The target is a predicted cell division protein, SepF, from Mycoplasmatota: MFFKKKKKQNTNYIKSSDKIIIKQLETDEDSVILDLADKLIDGAPLILNFDLLNVDAANKVIAFFSGVVYTLKGNIETINETVFLFANEEAFLDGSLKRFLENL

The starting design is an 81-residue minibinder: MLSKEEKLEEIKRSIREEAEKLKEKLEEMGFEVDEEYLEEIVEKIEEIAENFIDGLSEDYPKYLFKGFRRAIEYVKKLLEQ

This is the structural model for those sequences.
Amino acid sequence: MFFKKKKKQNTNYIKSSDKIIIKQLETDEDSVILDLADKLIDGAPLILNFDLLNVDAANKVIAFFSGVVYTLKGNIETINETVFLFANEEAFLDGSLKRFLENL
Amino acid sequence: MLSKEEKLEEIKRSIREEAEKLKEKLEEMGFEVDEEYLEEIVEKIEEIAENFIDGLSEDYPKYLFKGFRRAIEYVKKLLEQ
């Protein structure tokens, strides 16, 4: 994160590639988008397909998740023209996500 | 309708205004802000705006910084537990 935190990590280990959420977005409704954001912040990589959203809706959601990812010092990967990966910095630490992306 | 140049300048101004508000809010909450990283991100966002201005909504900064604020509020809740 670009600000200091004093969070204590106290969880059972689950590798990042097992936490991936793959979803084709059918809506830009706030309740859906915010739920996905919370999961992303908790460490679940998101693979989102935007091909069912109009361009304005897709750009809105991509901008929003970009802001979340930038706060977390994460990364955004373009898988193809309508499919994006969003992941926080922590999600890349165990190497499993990088290996998953290499085998796509 | 704004010209391409006017739209870009408005977006850049809005990005800088939102970044300053975010920094002030974080400082009020008692966080230390990594200002060098924040400036690097702001510069990257401005570069994106320059390269893709024809496809960007005038509301782009609003949605982007809504994402920043969501992540910050979530982390704040975690630190309070």
């Amino acid at each position: 994160m670009f600000f200091k935190k004093k969070k204590k990590q106290n969880t059972n280990y689950i590798k990042s590639s097992d936490k991936i959420i793959i979803k084709q977005l059918e809506t830009d409704e706030d309740s859906v988008i915010l739920d996905l954001a919370d999961k992303l912040i908790d460490g679940a990589p998101l693979i989102l397909n935007f091909d069912l959203l109009n361009v304005d809706a897709a750009n809105k959601v991509i901008a929003f998740f970009s802001g979340v990812v930038y706060t977390l010092k994460g990364n955004i990967e373009t898988i193809n023209e309508t499919v994006f990966l969003f992941a926080n910095e922590e999600a890349f630490l165990d190497g499993s996500l990088k290996r998953f992306l290499e085998n796509l | 309708m704004l010209s391409k140049e006017e739209k870009l300048e408005e977006i850049k101004r809005s990005i800088r205004e939102e970044a300053e508000k975010l920094k002030e809010k974080l400082e009020e909450m008692g966080f230390e802000v990594d200002e060098e990283y924040l400036e690097e991100i702001v510069e990257k966002i401005e570069e994106i705006a320059e390269n893709f201005i024809d496809g960007l909504s005038e509301d782009y900064p609003k949605y982007l910084f809504k994402g920043f604020r969501r992540a910050i509020e979530y982390v704040k809740k975690l630190l309070e537990q």

The site is a helical face of the target, with hydrophobic Leu34, Ile41, Phe64, Val68 and Tyr70 near acidic Asp30, Asp38 and Asp42. The binder's third helix lies across it, while its first two helices and their connecting loop meet target Tyr70 or the N-terminal tail, notably Phe2 and Phe3. All structures and effects on binding here are computed, not measured.

## Mutant 1

K44R+K66R+R70I is predicted to be very damaging, leaving no reliable pose. Binder Lys44 only grazed target Tyr70, and Lys66 lay against target Phe64. Arg70 covered target Leu34 and Phe64 and paired with Asp38. Isoleucine cannot form that salt bridge, a plausible but unisolated cause.

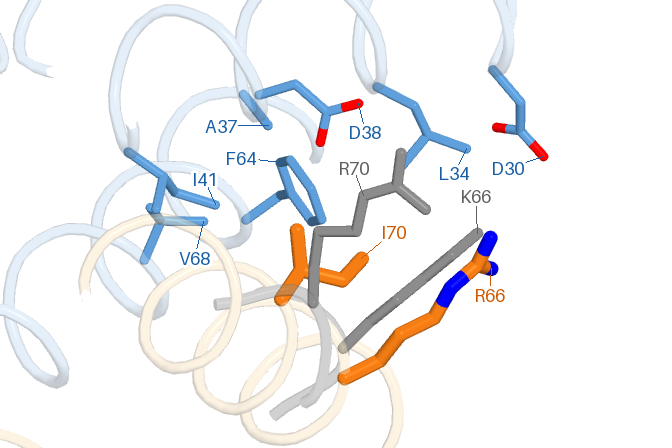
R70I and K66R, overlaid on the earlier pose, near target Leu34, Asp38 and Phe64, with old side chains gray, new ones orange and target residues blue. The close-ups each come from a single predicted structure, whose polar contacts are dashed; the text follows the consensus of the predictions, so the two can differ.

## Mutant 2

With E32L+F68L, the modelled interface deteriorates sharply and the binder's placement becomes uncertain. Binder Glu32 made a backbone hydrogen bond to target Lys4, which leucine could keep in principle. Suspicion therefore falls on losing the Phe68 ring, which touched target Phe2, Gly67 and Tyr70.

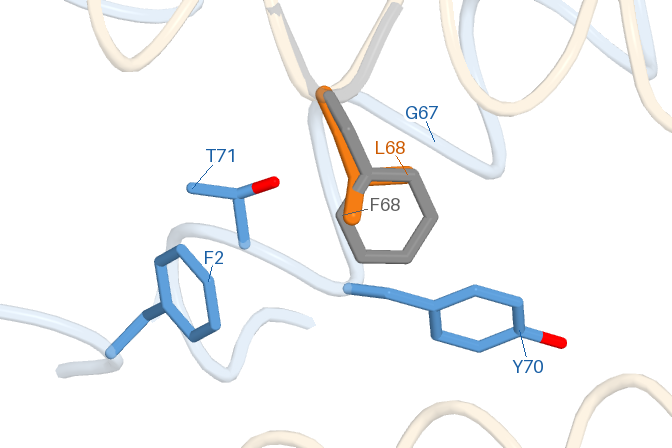
F68L with target Phe2, Gly67, Tyr70 and Thr71.

## Mutant 3

F31H+A71V+I72L has a strongly negative predicted effect, with no dependable pose. Binder Phe31 and Ile72 both contacted target Phe3, and Ala71 faced target Ile41, Val68 and Thr71. A more polar ring and a differently branched neighbour may unsettle the packing around target Phe3.

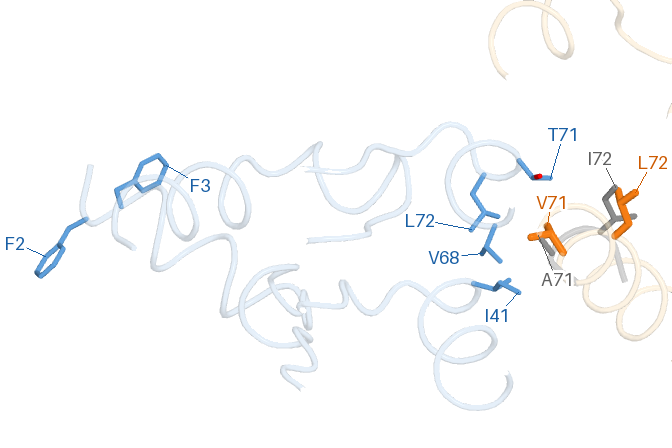
A71V and I72L with target Phe3, Ile41, Val68 and Thr71.

## Mutant 4

L64F reduces predicted binding. The ring meets the same target residues as leucine did: Ser66, Gly67 and Tyr70. However, binder Ile41 and Ile45 leave target Tyr70, and binder Asp34 loses its salt bridge to target Lys73, suggesting that this ring displaces the second helix.

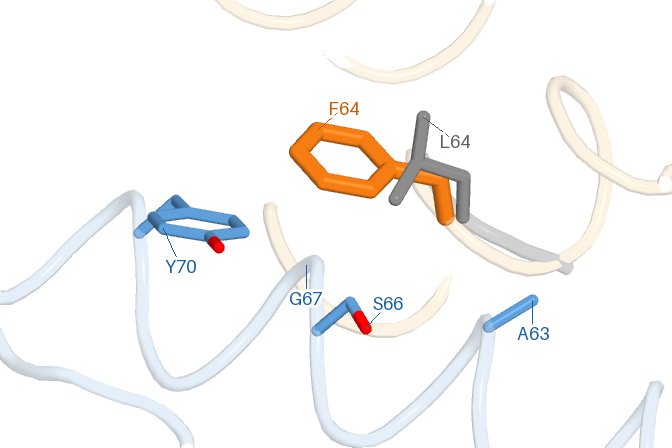
L64F with target Ser66, Gly67 and Tyr70.

## Mutant 5

F68M+A71V is predicted to be advantageous and becomes the best design so far. Binder Val71 retains alanine's contacts with target Ile41, Val68 and Thr71 and adds Met1 and Leu72, apparently filling spare hydrophobic space. Flexible Met68 keeps target Phe2 and Gly67 but releases Tyr70. Neither mutation can take the credit alone.

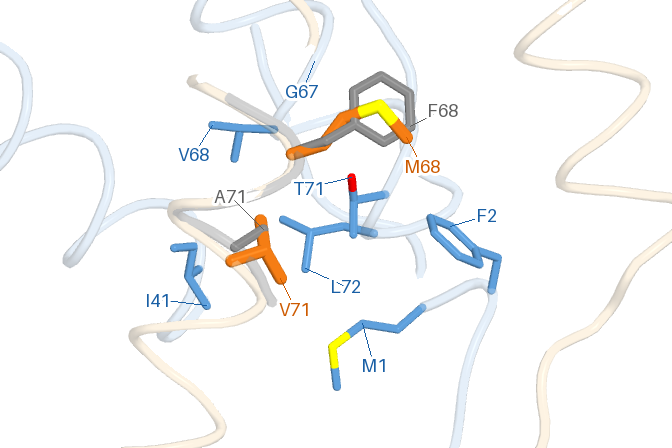
A71V and F68M with target Phe2, Ile41, Gly67, Val68 and Leu72.

## Mutant 6

The predicted effect of F52M+K66L is negative. Binder position 52 has no stable target contact either way. Leu66 still touches target Phe64 but cannot make the salt bridge that Lys66 forms with target Asp30 in the best design so far, the likelier explanation.

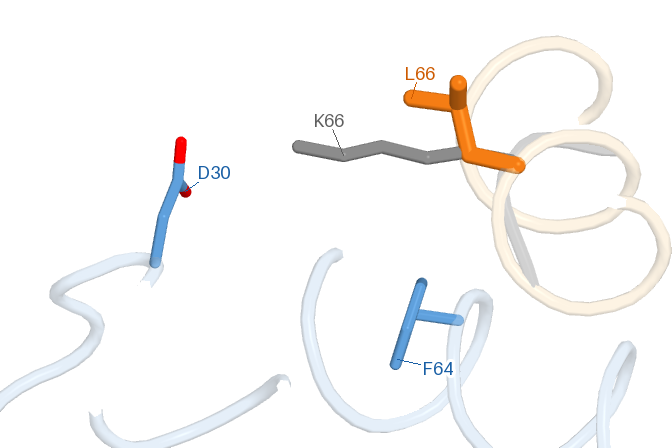
K66L with target Asp30 and Phe64.

## Mutant 7

Y74K is predicted to be tolerated, with about the same result, and is not kept. Like tyrosine, the binder's lysine rests on target Asp38 and Ile41. It exchanges a hydrogen bond to target Asp42 for a salt bridge, seemingly an even trade.

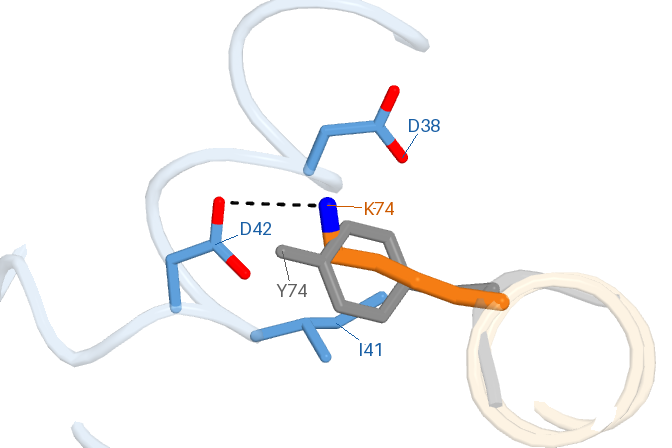
Y74K with target Asp38, Ile41 and Asp42.

## Mutant 8

Under D34M+M68Q, predicted binding is greatly reduced and no convincing pose remains. Binder Asp34 held target Phe2 through packing and a backbone hydrogen bond, and paired with target Lys73. Methionine removes that charge, while Gln68 brings a polar amide where Met68 met target Phe2 and Gly67. Either could be costly.

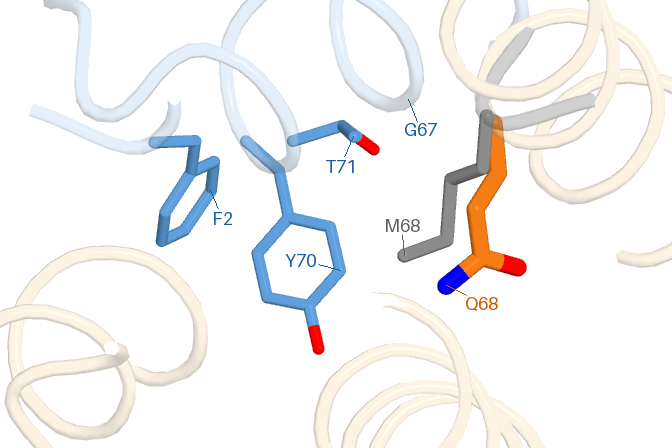
M68Q with target Phe2, Gly67, Tyr70 and Thr71.

## Mutant 9

Y37R+Y60E+Y74K is predicted to be highly damaging, without a trustworthy pose. Binder Tyr37 touched target Phe2 and Lys73 and hydrogen-bonded to the Tyr70 backbone, while Tyr60 covered target Ala63. Since Y74K alone was neutral, putting charges at these other two contacts is more suspect.

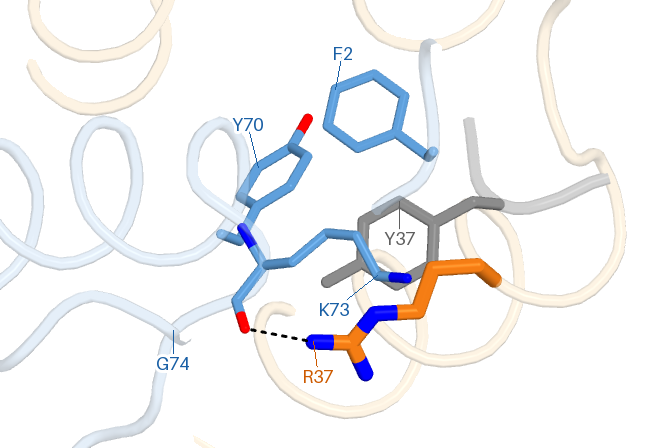
Y37R with target Phe2, Tyr70 and Lys73.

## Mutant 10

The modelled interface deteriorates badly with E32G+I72E, and the pose is unresolved. Glycine may loosen the binder loop that bonded to the backbone of target Lys4. Glu72 puts a charge where isoleucine met target Phe3, probably a poor match.

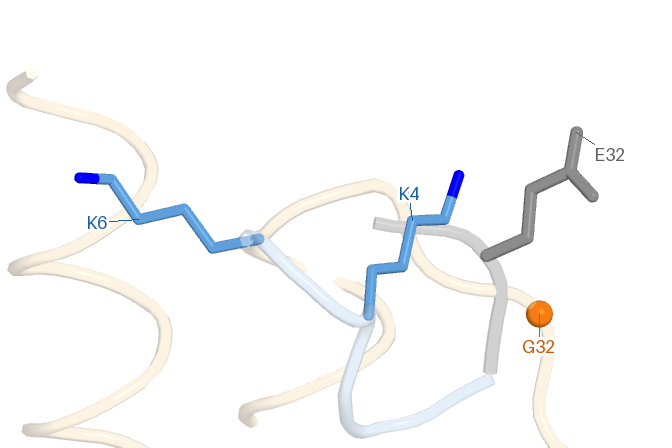
E32G with target Lys4 and Lys6.

## Mutant 11

L64V improves predicted binding and is carried forward. The binder's shorter side chain keeps target Tyr70 and trades Gly67 for Ala63. Valine may sit more comfortably against this helix, though the contacts alone do not establish why.

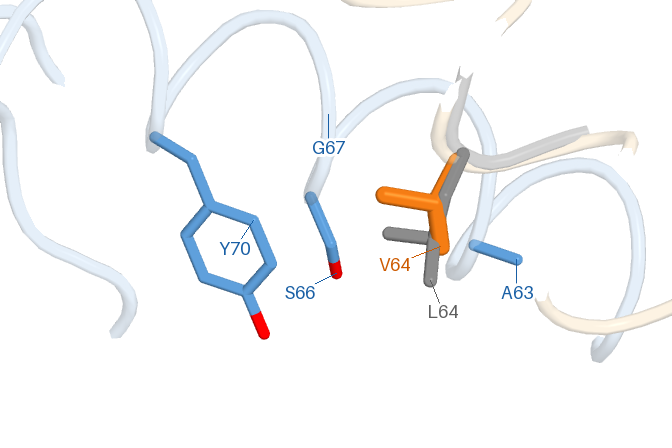
L64V with target Ala63, Gly67 and Tyr70.

## Mutant 12

M68L alone has a large negative predicted effect. The binder's leucine still touches target Gly67 but loses Phe2. Both side chains are hydrophobic, so methionine's reach and flexibility probably matter. This also supports suspecting leucine in mutant 2.

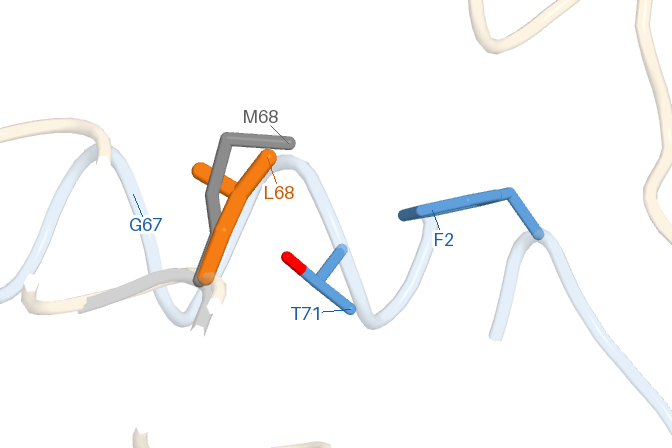
M68L with target Phe2, Gly67 and Thr71.

## Mutant 13

L26D+I48L+Y74D is predicted to be severely damaging, and no pose is credible. Binder Leu26 lay against target Phe2 and Phe3, poor partners for aspartate, and Asp74 would risk repulsion from target Asp38 and Asp42. Binder Ile48 only brushed target Tyr70.

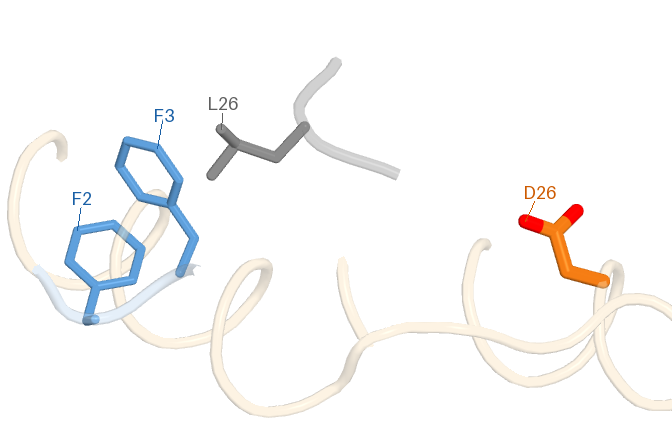
L26D, overlaid on the earlier pose, with target Phe2 and Phe3.

## Mutant 14

With V71R+Y74L, predicted binding is much reduced. Binder Arg71 hydrogen-bonds to the backbone of target Thr71 and reaches Phe3, but loses Val68 and Met1. Leu74 keeps target Ile41 and loses Asp38. The chemistry looks reversed: a charge in the hydrophobic patch and a hydrocarbon beside the acids.

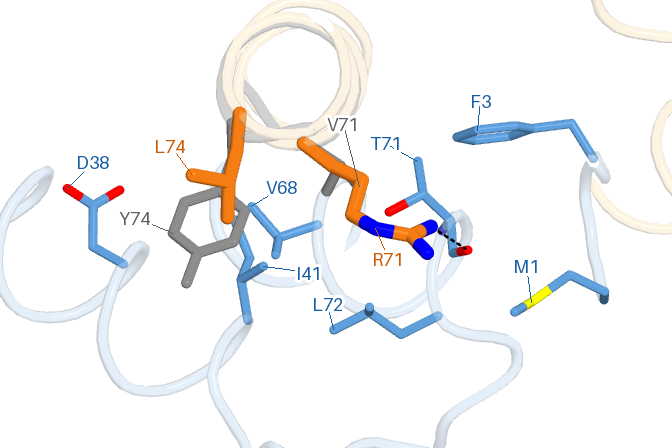
V71R and Y74L with target Asp38, Ile41, Val68 and Thr71.

## Mutant 15

The predicted effect of Y37R+K66V+M68F is strongly negative, with no secure placement. The binder gives up the Tyr37 ring beside target Phe2 and Lys73, shortens the side chain on target Phe64, and puts a rigid ring back where Met68 met target Gly67. Their contributions cannot be separated.

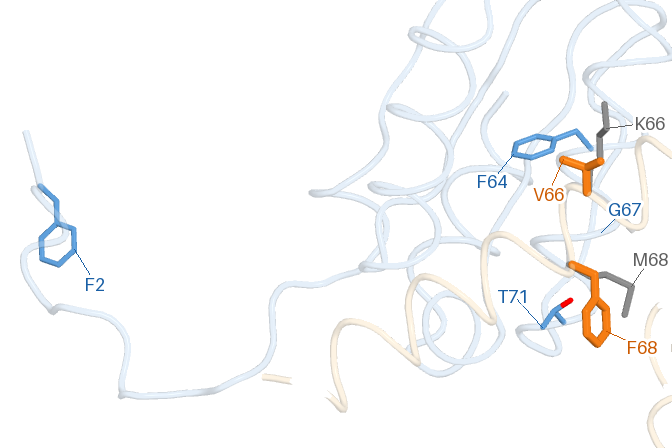
M68F and K66V with target Phe2, Phe64 and Gly67.

## Mutant 16

V64W leaves predicted binding essentially unchanged, so valine stays. Tryptophan contacts target Ser66, Gly67 and Tyr70 in place of Ala63 and Tyr70. Binder Lys66 regains its bridge to target Asp30, while Val71 loses target Met1. Size alone therefore cannot explain the preferences at binder position 64.

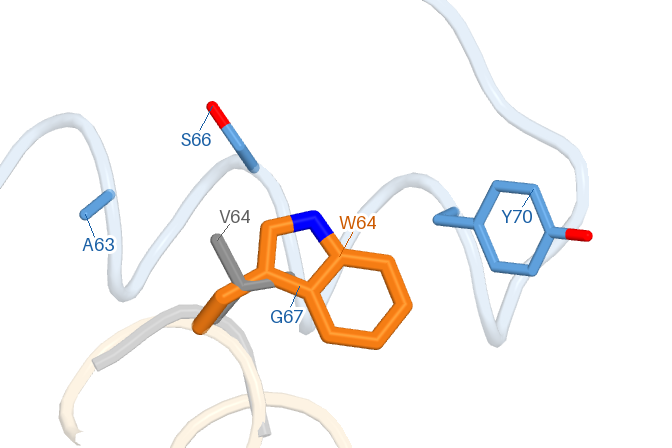
V64W with target Ala63, Ser66, Gly67 and Tyr70.

## Mutant 17

Y37F+M68F+V71A makes the modelled interface deteriorate substantially. Binder Phe37 lacks the hydroxyl to bond with the backbone of target Tyr70, Phe68 moves from target Gly67 to Thr71, and Ala71 loses target Met1. Reversing mutant 5 probably contributes, although Y37F may too.

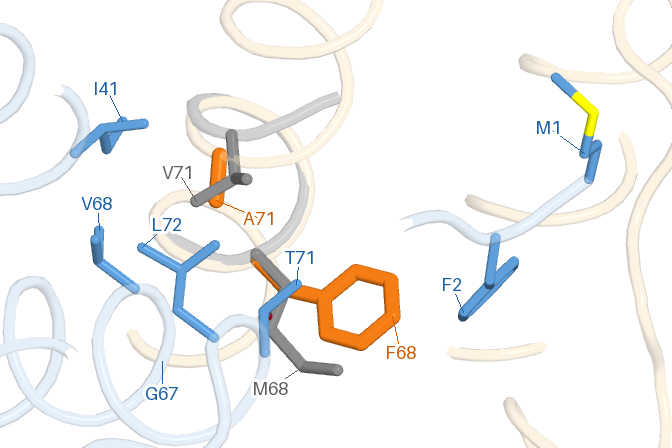
V71A and M68F with target Met1, Ile41, Gly67 and Thr71.

## Mutant 18

M1G+Y37R+Y74K is predicted to be advantageous and becomes the best design so far. Binder Lys74 adds a salt bridge to target Asp42, Arg37 only skims target Tyr70 and Lys73, and position 1 makes no lasting contact.

Elsewhere, binder Ile45 and Met68 gain target Tyr70 and Lys66 pairs with target Asp30, while some tail contacts disappear. The binder may be settling more closely onto the helices. Y74K was neutral alone and Y37R appeared in mutants 9 and 15, so context seems important.

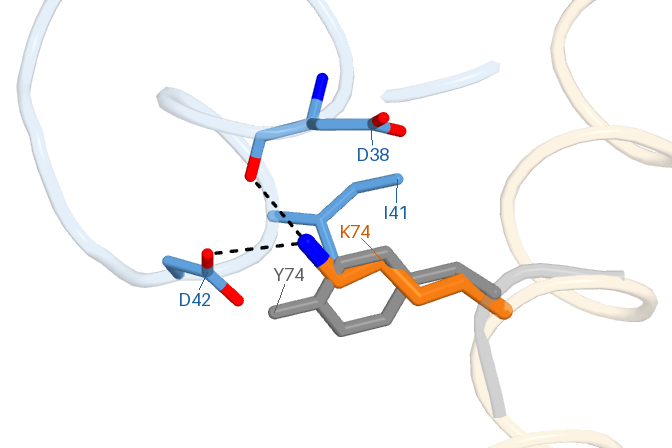
Y74K with target Asp38, Ile41 and Asp42.

## Mutant 19

E46L+Y60F+K66M greatly reduces predicted binding and shifts the pose. Binder position 46 has no consistent target contact, and Phe60 still covers target Ala63. Met66 loses the bridge to target Asp30 and scarcely reaches Phe64. As in mutant 6, removing this charge is a likely contributor.

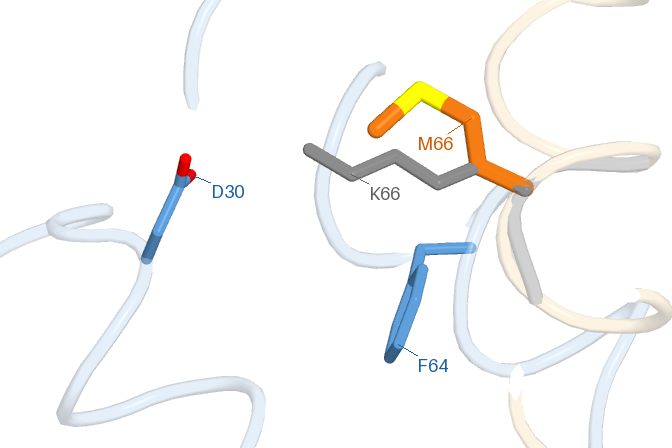
K66M with target Asp30 and Phe64.

## The final design

Mutant 18 is the overall best, carrying M1G+Y37R+L64V+F68M+A71V+Y74K, and its predicted binding is far better than the starting design's: GLSKEEKLEEIKRSIREEAEKLKEKLEEMGFEVDEERLEEIVEKIEEIAENFIDGLSEDYPKYVFKGMRRVIEKVKKLLEQ

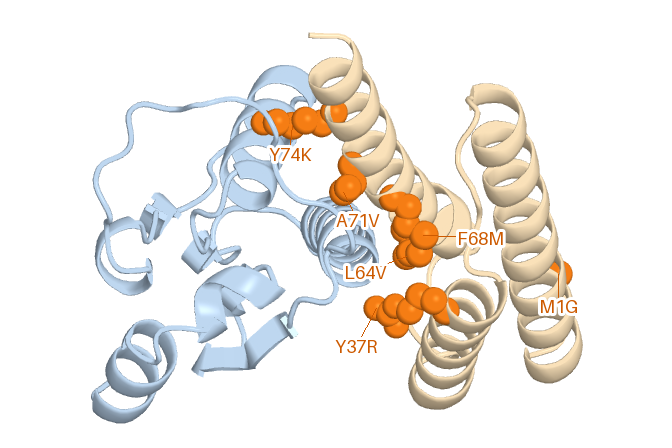
The final complex, with the target pale blue, the binder pale orange and side chains that differ from the start as orange spheres.

## What this target wants

The predictions favor a helix with a hydrophobic centre and basic flanks. Binder Val71 fits among target Ile41, Val68, Thr71 and Leu72, and flexible Met68 lies over target Gly67 and Tyr70. Position 64 does well with valine or tryptophan. Binder Ile41, Lys44 and Ile45 also pack against target Tyr70, while Tyr60 and Tyr63 cover target Ala63 and Lys60.

Binder Lys66, Arg70 and Lys74 pair with target Asp30, Asp38 and Asp42, respectively. Their long side chains also pack against target Phe64, Leu34 or Ile41, though tyrosine serves comparably at 74. Contacts with the target's tail are not part of the confidently modelled final interface.

The clearest predicted penalties are for leucine at binder position 68 and, less severely, phenylalanine at 64. Combined mutations also argue against removing the positive charge at 66 or 70, putting aspartate or leucine at 74, and introducing glutamine at 68 or arginine at 71.